Biochemist: This site on methylated-DNA--[protein]-cysteine S-methyltransferase mixes lysines and arginines with small nonpolar patches. How can an antibody Fv cover it and repay the cost of stripping water from those charges?

The target: MGDFISKVLKIVKKIPKGKTTTYKKIAIKLGNPNLARAVGNALNKNPNPIKIPCHRVVRSNGFAGGYVSGTTRKIYLLKKEGIEFEGEKILNCVVSNV

The starting Fv: VH: QVQLVQSGAEVKKPGSSVKVSCKASGGTIDDDGISWVRQAPGQGLEWMGWIEREVGKINYAQKFQGRVIITADESSNTAYMELNSLKSEDTAVYYCAKMEDDDSDKYYDNTPIGLAIWGQGTMVTVSS VL: DIVLTQTPLSLPVSLGDQASISCRSSQSLVDGNGNTYLHWYLQKPGQSPKLLIYKASNRFSGVPDRFSGSGSGTDFTLKISRVEAEDLGVYFCSQNLQGPHVTFGAGTKLELK

Here is the predicted structure of the unmutated complex.
């Protein structure tokens, strides 16, 4: 697993149930806001989405965004964790500090 | 829609310090962070540093490392830039500026759209 | 630091002329995902810089279509198809490849003959 992918997954592993963060915030945590798309690509390569909760990483505009099993599944998982939606947009953003 | 309003002009003596404020409205100071850029009279633009307070990241240009302190206060939605040990060559207009999001991708966040939002500038004159 | 070299430093024009401004970078501004980190600004006298073109070729909101950007790698061009009086001022290129750090070109003053 590449060093960048490992760094991203390590951050994501710490996101608690019921909270989210964004691709942009992870990129900033890694020191460069330009990495936001690269963060998304790294999460798409997550080898263990059960243990590493990449569904908890959403878009900065509040929309759920992409997921390996599709956006509908991502929204379902987030709703089960207590996150409220209007369509594909989060209503009660509880942001995890990364 | 985000606006940045800066504190007023300052006249300072060499060896003193200046602290310039930058208040955001129509959005949060934290989103995408805040950069500080200066421009000496008749000269080009020089990036000084950047802060994103929510994640806790600060970067300074090497030229200003040790003399510049950039902070942000969530409760007042205001960022600050303090420049210490002022010299006459520090006479400049000081700008705060923010990157803007690129929402064109539906799956992830894109790289930001450079510095899209600028404050009006604060003239700092350093003279004996 | 990545150095941006603008040419020319002064560009005298007549209204209605086509104008072309060059920006050269000391290293490639394209990352491994094909993103380009070169931007163009216009600063009119007494005003803050205003973003014109982002990521080499994208017009920012409200920018007239007579402005276009092109280029890749290390060589970039801003073109104005027909200069208007409101276009006069100083044009800067900038890069943020390893953002949040930013560097700027020295500027090109677009002025009347």
């Amino acid at each position: 697993m590449g060093d960048f992918i490992s760094k991203v997954l390590k951050i994501v592993k710490k996101i608690p149930k019921g909270k989210t963060t964004t691709y942009k915030k992870i990129a900033i945590k890694l020191g460069n806001p330009n990495l936001a798309r690269a963060v998304g690509n790294a999460l798409n390569k997550n080898p263990n989405p059960i243990k590493i909760p990449c569904h908890r990483v959403v878009r900065s505009n509040g929309f759920a965004g992409g997921y390996v099993s599709g956006t509908t599944r991502k929204i379902y998982l987030l709703k089960k964790e207590g996150i409220e939606f209007e369509g594909e947009k989060i209503l009660n953003c509880v942001v995890s500090n990364v | 829609q985000v606006q940045l309003v800066q504190s007023g002009a300052e006249v300072k003596k060499p060896g003193s310090s200046v602290k310039v404020s930058c208040k955001a409205s129509g959005g949060t100071i934290d989103d995408d962070g805040i950069s500080w850029v200066r421009q000496a009279p008749g000269q080009g633009l020089e990036w000084m540093g950047w802060i994103e307070r929510e994640v806790g990241k600060i970067n300074y240009a090497q030229k200003f490392q040790g003399r510049v302190i950039i902070t942000a206060d969530e409760s007042s939605n205001t960022a600050y830039m303090e420049l210490n040990s002022l010299k006459s060559e520090d006479t400049a207009v000081y700008y705060c500026a923010k990157m803007e999001d690129d929402d064109s991708d539906k799956y992830y966040d894109n790289t930001p759209i450079g510095l899209a939002i600028w404050g009006q500038g604060t003239m700092v004159t350093v003279s004996s | 630091d990545i150095v941006l070299t603008q040419t020319p430093l002064s560009l005298p024009v007549s209204l209605g002329d086509q104008a072309s401004i060059s920006c050269r970078s000391s290293q490639s501004l394209v990352d491994g995902n094909g993103n380009t980190y070169l931007h163009w600004y216009l600063q009119k006298p007494g005003q803050s810089p205003k973003l014109l073109i982002y990521k080499a070729s994208n017009r920012f909101s409200g920018v007239p279509d007579r402005f276009s950007g092109s280029g890749s790698g290390t060589d970039f061009t801003l073109k104005i198809s027909r200069v208007e009086a409101e276009d006069l001022g100083v044009y800067f290129c900038s890069q943020n490849l390893q953002g949040p750090h930013v560097t700027f070109g020295a500027g090109t003053k677009l002025e009347l003959k």

Structural biologist: Nothing here has been made or assayed, so all structures and outcomes are computed. Numbering runs sequentially along each chain. H: and L: mark the antibody's heavy and light chains, and unprefixed residues are the target's.

Biochemist: What does H:Asp32Asn do? That CDR-H1 aspartate lies against Lys24 and forms a salt bridge with it.

Structural biologist: The predicted effect is positive, and this becomes the parent sequence, the base for further mutations. The asparagine hydrogen-bonds to Lys24 and keeps the packing. With H:Asp101 also serving that lysine, a neutral partner may suffice and be cheaper to desolvate.

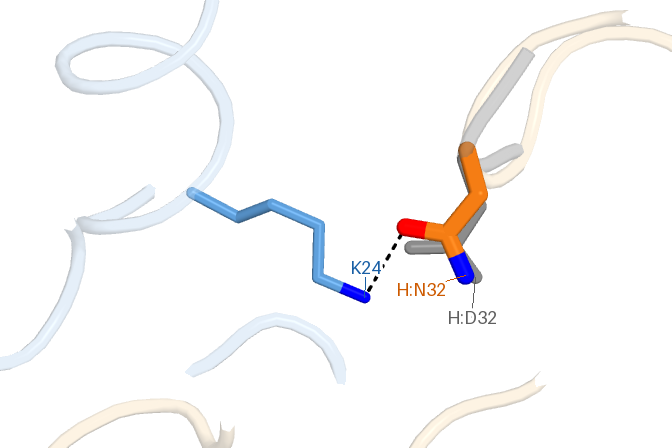
H:Asp32Asn beside Lys24, with the old side chain gray, the new one orange and the target blue. These views use one predicted model apiece and draw its polar contacts as dashes; a bond that most other predictions lack is treated as absent in the text.

Biochemist: What about H:Val55Pro with L:Gly99Asp? The CDR-H2 valine rests on Lys25, Ile28, Lys29 and Val98, while the CDR-L3 glycine grazes the loop from Gly31 to Asn34.

Structural biologist: That candidate is far less likely to bind, by the model, and has no reliable pose. Proline could distort its loop, or aspartate could crowd the target's; the two cannot be separated.

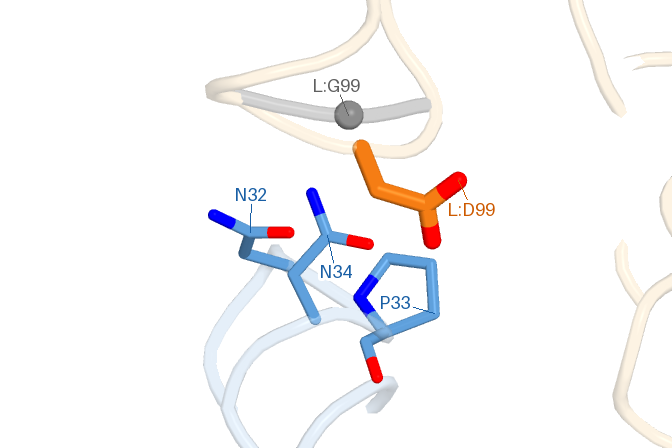
L:Gly99Asp overlaid on the parent pose, near Asn32, Pro33 and Asn34.

Biochemist: Take H:Glu52Gln, H:Met99Phe and H:Thr111Leu together. The glutamate touches Ile28, and in CDR-H3 the methionine brushes Pro33 and the threonine meets Asn34.

Structural biologist: They are expected to enhance affinity, and all three carry forward. Glutamine and leucine keep the same partners, while phenylalanine finds no steady one. H:Tyr108 gains a hydrogen bond to Asn41, and H:Asn110 one to Lys24. Removing a charge beside nonpolar Ile28 may help, but the credit belongs to the set.

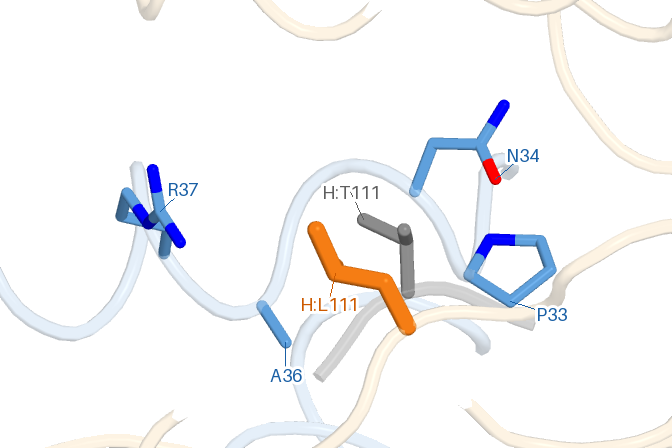
H:Thr111Leu with Pro33, Asn34, Ala36 and Arg37.

Biochemist: And L:His101Tyr, where the histidine has no lasting target contact?

Structural biologist: The predicted effect is neutral, so the parent stays. Tyrosine makes no lasting contact either.

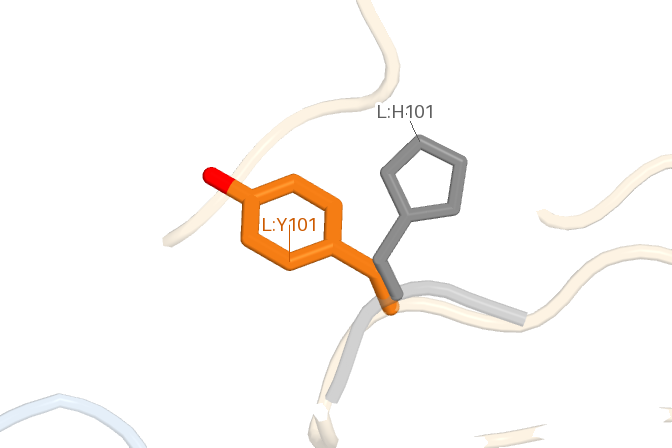
L:His101Tyr, with no target residue close enough to show.

Biochemist: How do H:Tyr108Trp and L:Tyr37Trp fare? The first tyrosine lies on Tyr23, Arg37, Gly40 and Asn41, hydrogen-bonding to Asn41 and Asn44. The second, in CDR-L1, touches Asn34.

Structural biologist: The pair is superior by the score and joins the parent sequence. H:Trp108 extends its packing to Asn44 and Gly66, keeping the Asn41 hydrogen bond but losing the one to Asn44. L:Trp37 stays on Asn34. A broad ring plausibly suits the surface that two target glycines leave open, though either tryptophan could be responsible.

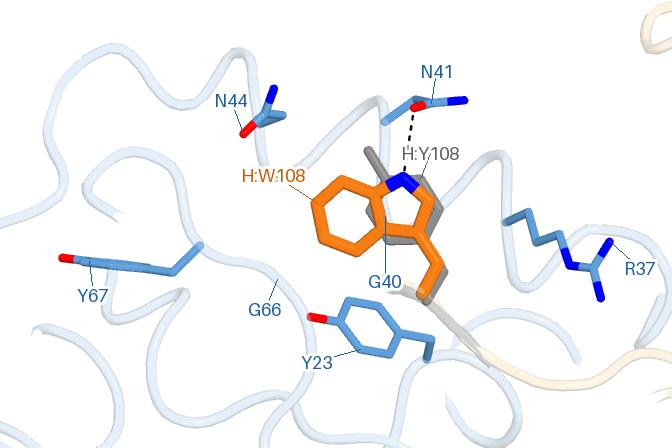
H:Tyr108Trp among Tyr23, Arg37, Gly40, Asn41, Asn44 and Gly66.

Biochemist: Next door is H:Tyr107Glu. This tyrosine covers Gly66, pairs with it backbone to backbone, and hydrogen-bonds to the main chain of Tyr67.

Structural biologist: It is expected to hurt. Of those contacts only the backbone pairing survives, and other CDR-H3 backbone bonds to Arg37 and Arg59 disappear. Another negative charge may unsettle this aspartate-rich loop.

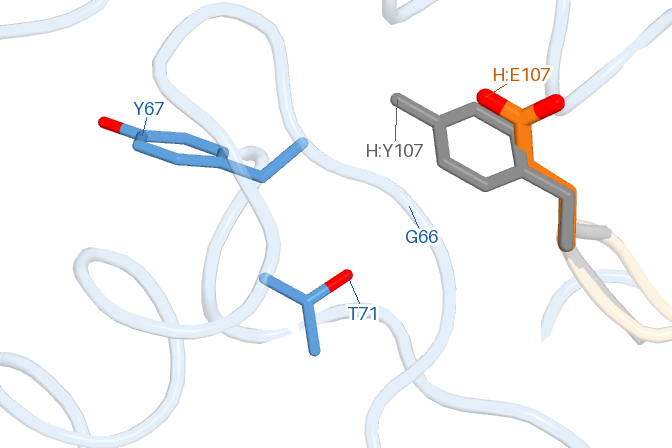
H:Tyr107Glu near Gly66, Tyr67 and Thr71.

Biochemist: Consider H:Asp105Asn with L:Leu97Ala. The aspartate forms a salt bridge with Arg37, and the leucine's backbone bonds to Asn34.

Structural biologist: Predicted affinity is about unchanged, and neither is kept. Asparagine loses the bridge but still lies against Arg37 and retains a backbone bond to Arg59. Alanine only skims Asn34. The lost interactions appear dispensable, unless opposing effects cancel.

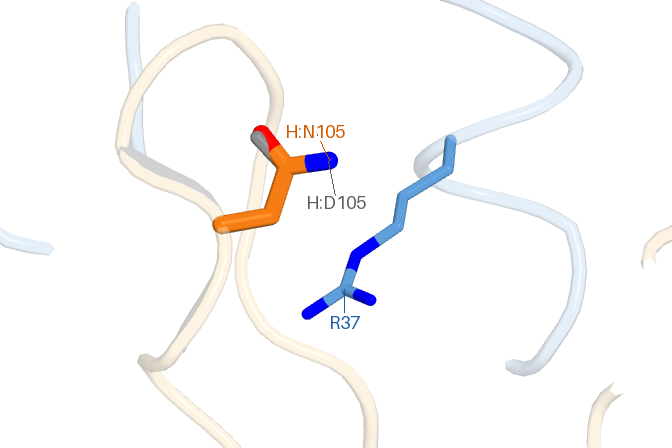
H:Asp105Asn beside Arg37.

Biochemist: H:Asp102 bonds to Arg37 through its backbone. What happens with H:Asp102Gln?

Structural biologist: The mutation is expected to reduce affinity. Glutamine has no steady contact, and the bonds from H:Lys106 to Arg59 and H:Asn110 to Lys24 vanish. The aspartate may help shape the loop, or attract it to this basic surface.

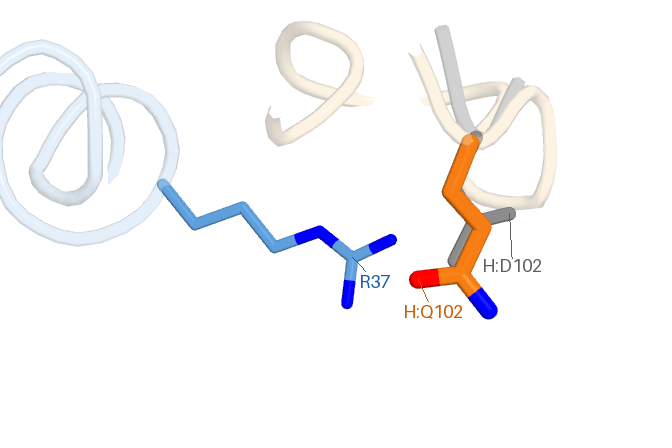
H:Asp102Gln near Arg37.

Biochemist: And H:Asp103Gln with L:Gly99Ser? In the parent, the aspartate pairs with the charge of Arg59, and the glycine's backbone bonds to Asn32.

Structural biologist: This candidate is inferior by the score. Glutamine loses hold of the target, while serine trades the Asn32 bond for contact with Pro33, which L:Pro100 stops touching. Either the missing salt bridge or the shifted CDR-L3 could explain it.

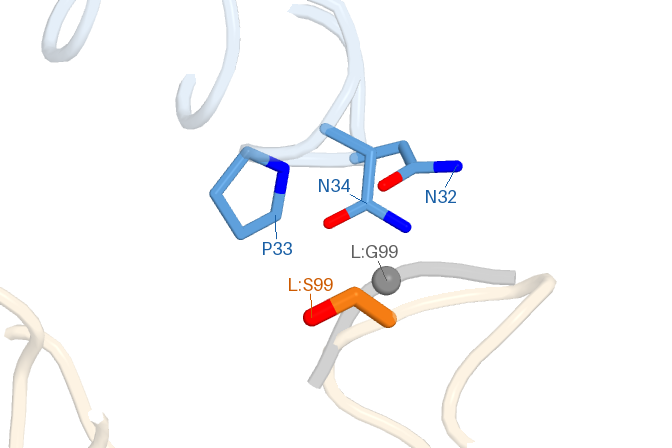
L:Gly99Ser beside Asn32, Pro33 and Asn34.

Biochemist: What of H:Ser104Thr, where the serine just reaches Arg37?

Structural biologist: No real change is predicted, and serine stays. Threonine is equally peripheral, so its extra methyl presumably has little to pack against.

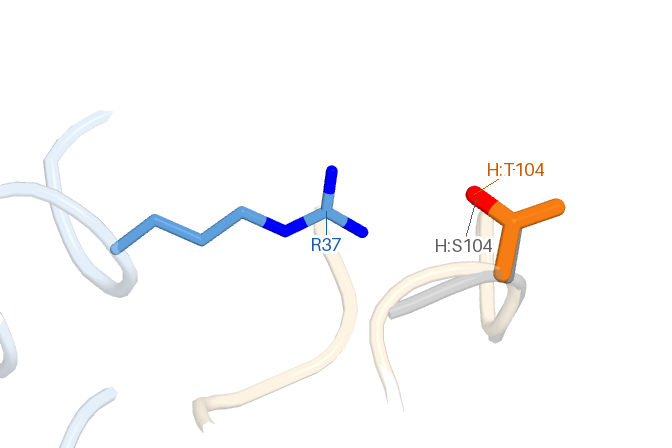
H:Ser104Thr near Arg37.

Biochemist: Suppose we have H:Trp108Ser with L:Trp37Tyr. One tryptophan spans the patch from Tyr23 to Gly66, and the other touches Asn34.

Structural biologist: The predicted effect is negative. Serine retains only the Tyr23 contact and a backbone bond to Arg59, whereas the restored tyrosine still meets Asn34. That points toward lost coverage at H:108, without isolating it.

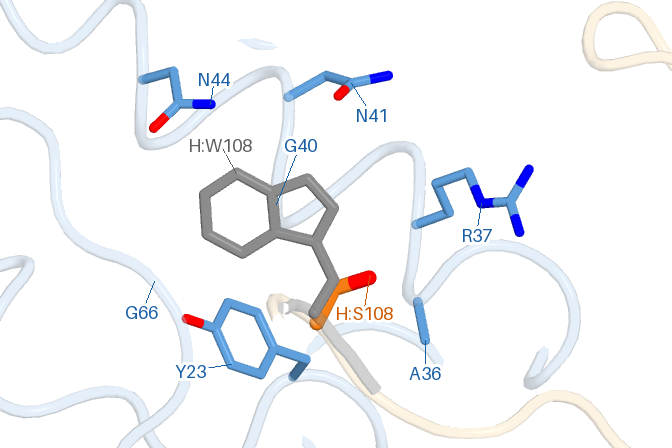
H:Trp108Ser with Tyr23, Arg37, Gly40, Asn41, Asn44 and Gly66.

Biochemist: How about H:Trp108Glu with H:Asp109Met? Beside that same tryptophan, the aspartate nestles against Tyr23, Arg59 and Ser60, hydrogen-bonding to the Ser60 side chain and the backbones of Lys24 and Ser60.

Structural biologist: Together they are expected to reduce affinity sharply, and no dependable pose emerges. Glutamate probably cannot replace the ring's surface, nor methionine the carboxylate's hydrogen bonds, but their shares are unknown.

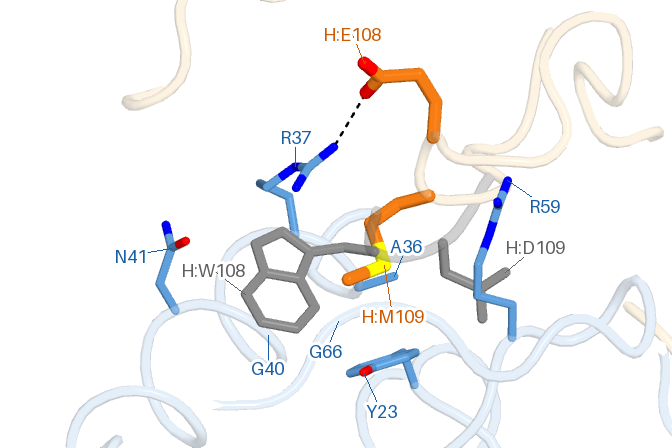
H:Asp109Met and H:Trp108Glu with Tyr23, Arg37, Gly40, Asn41 and Arg59.

Biochemist: Back at the tyrosine that contacts Gly66 and Tyr67, what does H:Tyr107Lys do?

Structural biologist: It is level with the parent by the score and is not adopted. Like glutamate, lysine keeps only the backbone pairing with Gly66. The ring therefore seems replaceable, and glutamate's penalty more likely comes from its charge.

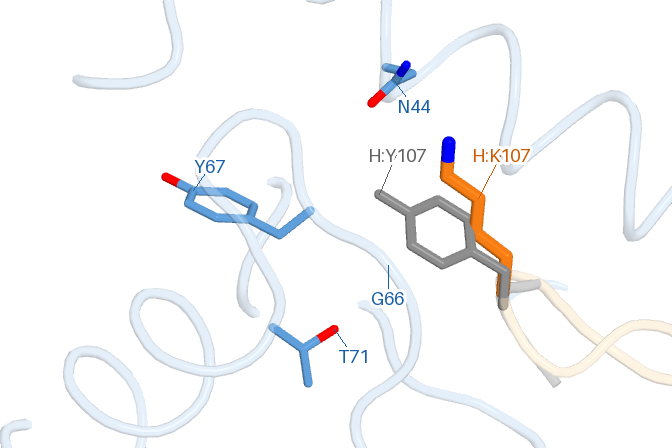
H:Tyr107Lys near Asn44, Gly66, Tyr67 and Thr71.

Biochemist: Now combine H:Asp105Ser, H:Leu111Tyr and L:Gly99Val. The aspartate bridges to Arg37, the leucine lies on Asn34 and Arg37, and the glycine bonds to Asn32.

Structural biologist: The trio is much less likely to bind, by the model, which cannot place it with confidence. Losing the H:105 charge was tolerated in the asparagine candidate, so I suspect crowding by tyrosine or valine near the Asn34 loop.

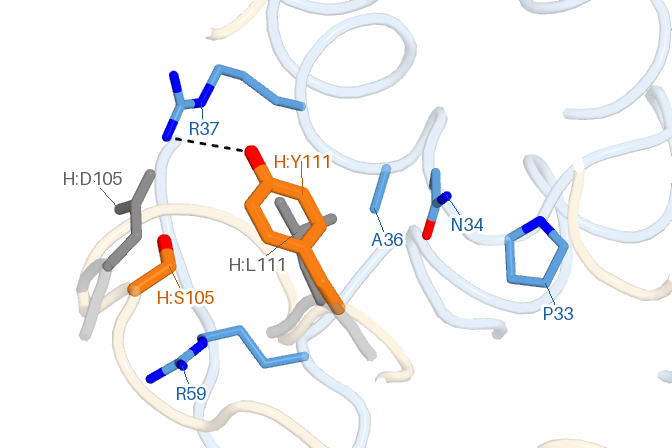
H:Leu111Tyr and H:Asp105Ser with Pro33, Asn34, Arg37 and Arg59.

Biochemist: H:Asp101Phe and H:Asp103Thr replace the salt-bridge partners of Lys24 and Arg59, respectively. What is the result?

Structural biologist: They are expected to hurt badly. Phenylalanine hardly reaches Lys24, and threonine has no stable contact. H:Asp31 picks up a bridge to Lys24, apparently without compensating. At least one of the two original charge pairs probably matters.

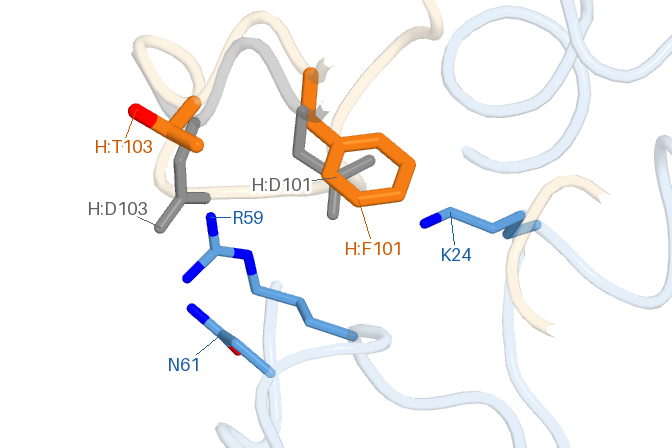
H:Asp103Thr and H:Asp101Phe near Lys24, Arg59 and Asn61.

Biochemist: And H:Asp103His, H:Leu111Trp and L:Gly99Tyr? The old residues meet Arg59, the Asn34 and Arg37 pair, and Asn32, in that order.

Structural biologist: The predicted effect is strongly negative, with no trustworthy pose. A salt-bridge partner goes while two large rings arrive near the same target loop, and any of these could be the cause.

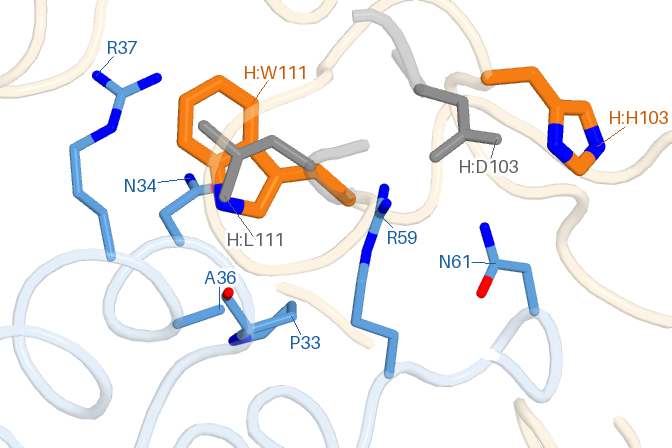
H:Leu111Trp and H:Asp103His with Pro33, Asn34, Arg37 and Arg59.

Biochemist: What about H:Lys106Glu? The lysine's backbone bonds to Arg59.

Structural biologist: It is inferior by the score. Glutamate only brushes Arg59, and H:Asp103 loses its bridge there, while H:Asp102 and H:Asn110 lose hydrogen bonds. The lysine may stabilize the loop by offsetting neighboring aspartates.

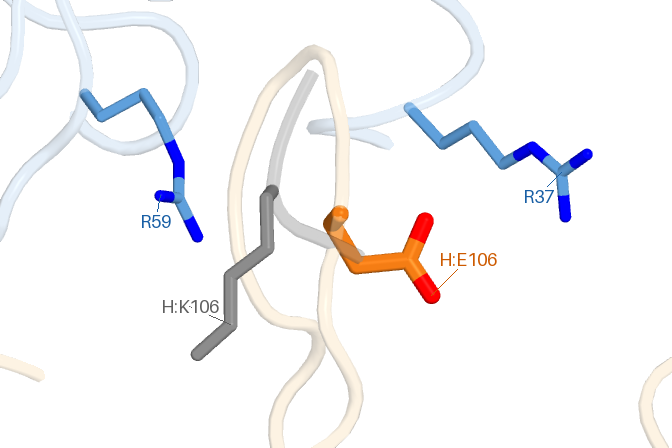
H:Lys106Glu near Arg37 and Arg59.

Biochemist: Which design comes out on top?

Structural biologist: The one carrying H:Asp32Asn, H:Glu52Gln, H:Met99Phe, H:Tyr108Trp, H:Thr111Leu and L:Tyr37Trp. It is far superior to the start by the score, with a confidently predicted interface.

Its sequence: VH: QVQLVQSGAEVKKPGSSVKVSCKASGGTIDDNGISWVRQAPGQGLEWMGWIQREVGKINYAQKFQGRVIITADESSNTAYMELNSLKSEDTAVYYCAKFEDDDSDKYWDNLPIGLAIWGQGTMVTVSS VL: DIVLTQTPLSLPVSLGDQASISCRSSQSLVDGNGNTWLHWYLQKPGQSPKLLIYKASNRFSGVPDRFSGSGSGTDFTLKISRVEAEDLGVYFCSQNLQGPHVTFGAGTKLELK

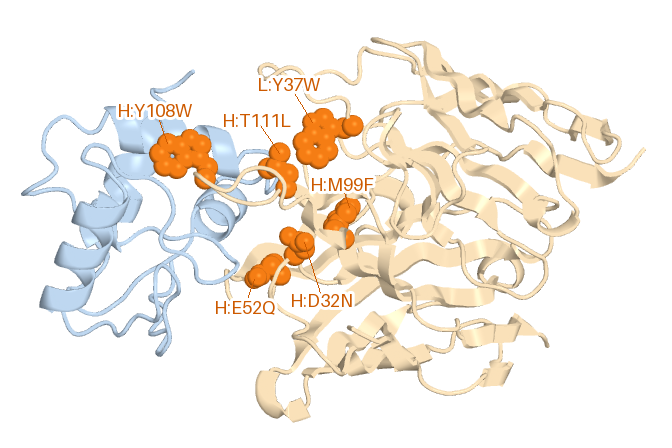
The final complex, with the target pale blue, the binder pale orange and side chains changed from the start as orange spheres.

Biochemist: So what does this target want from a binder?

Structural biologist: The predictions favor a CDR-H3 with precisely placed acids: H:Asp101 at Lys24, H:Asp103 at Arg59, H:Asp109 at Ser60, and H:Asp102 apparently supporting the loop. They favor a broad aromatic at H:108 over Tyr23 and Gly40, and neutral amides at H:32 and H:52. The best design also sets H:Val55 on the Ile28 patch, and H:Leu111, L:Trp37 and L:Gly99 along the Asn32 to Asn34 loop. Much of this rests on grouped mutations, so individual roles remain inferences.

They disfavor extra acids at H:106 and H:107, despite the target's positive charges. Every candidate that shrinks H:108, puts an aromatic at H:111 or gives L:99 a side chain is also predicted to lose ground, though always with other mutations present.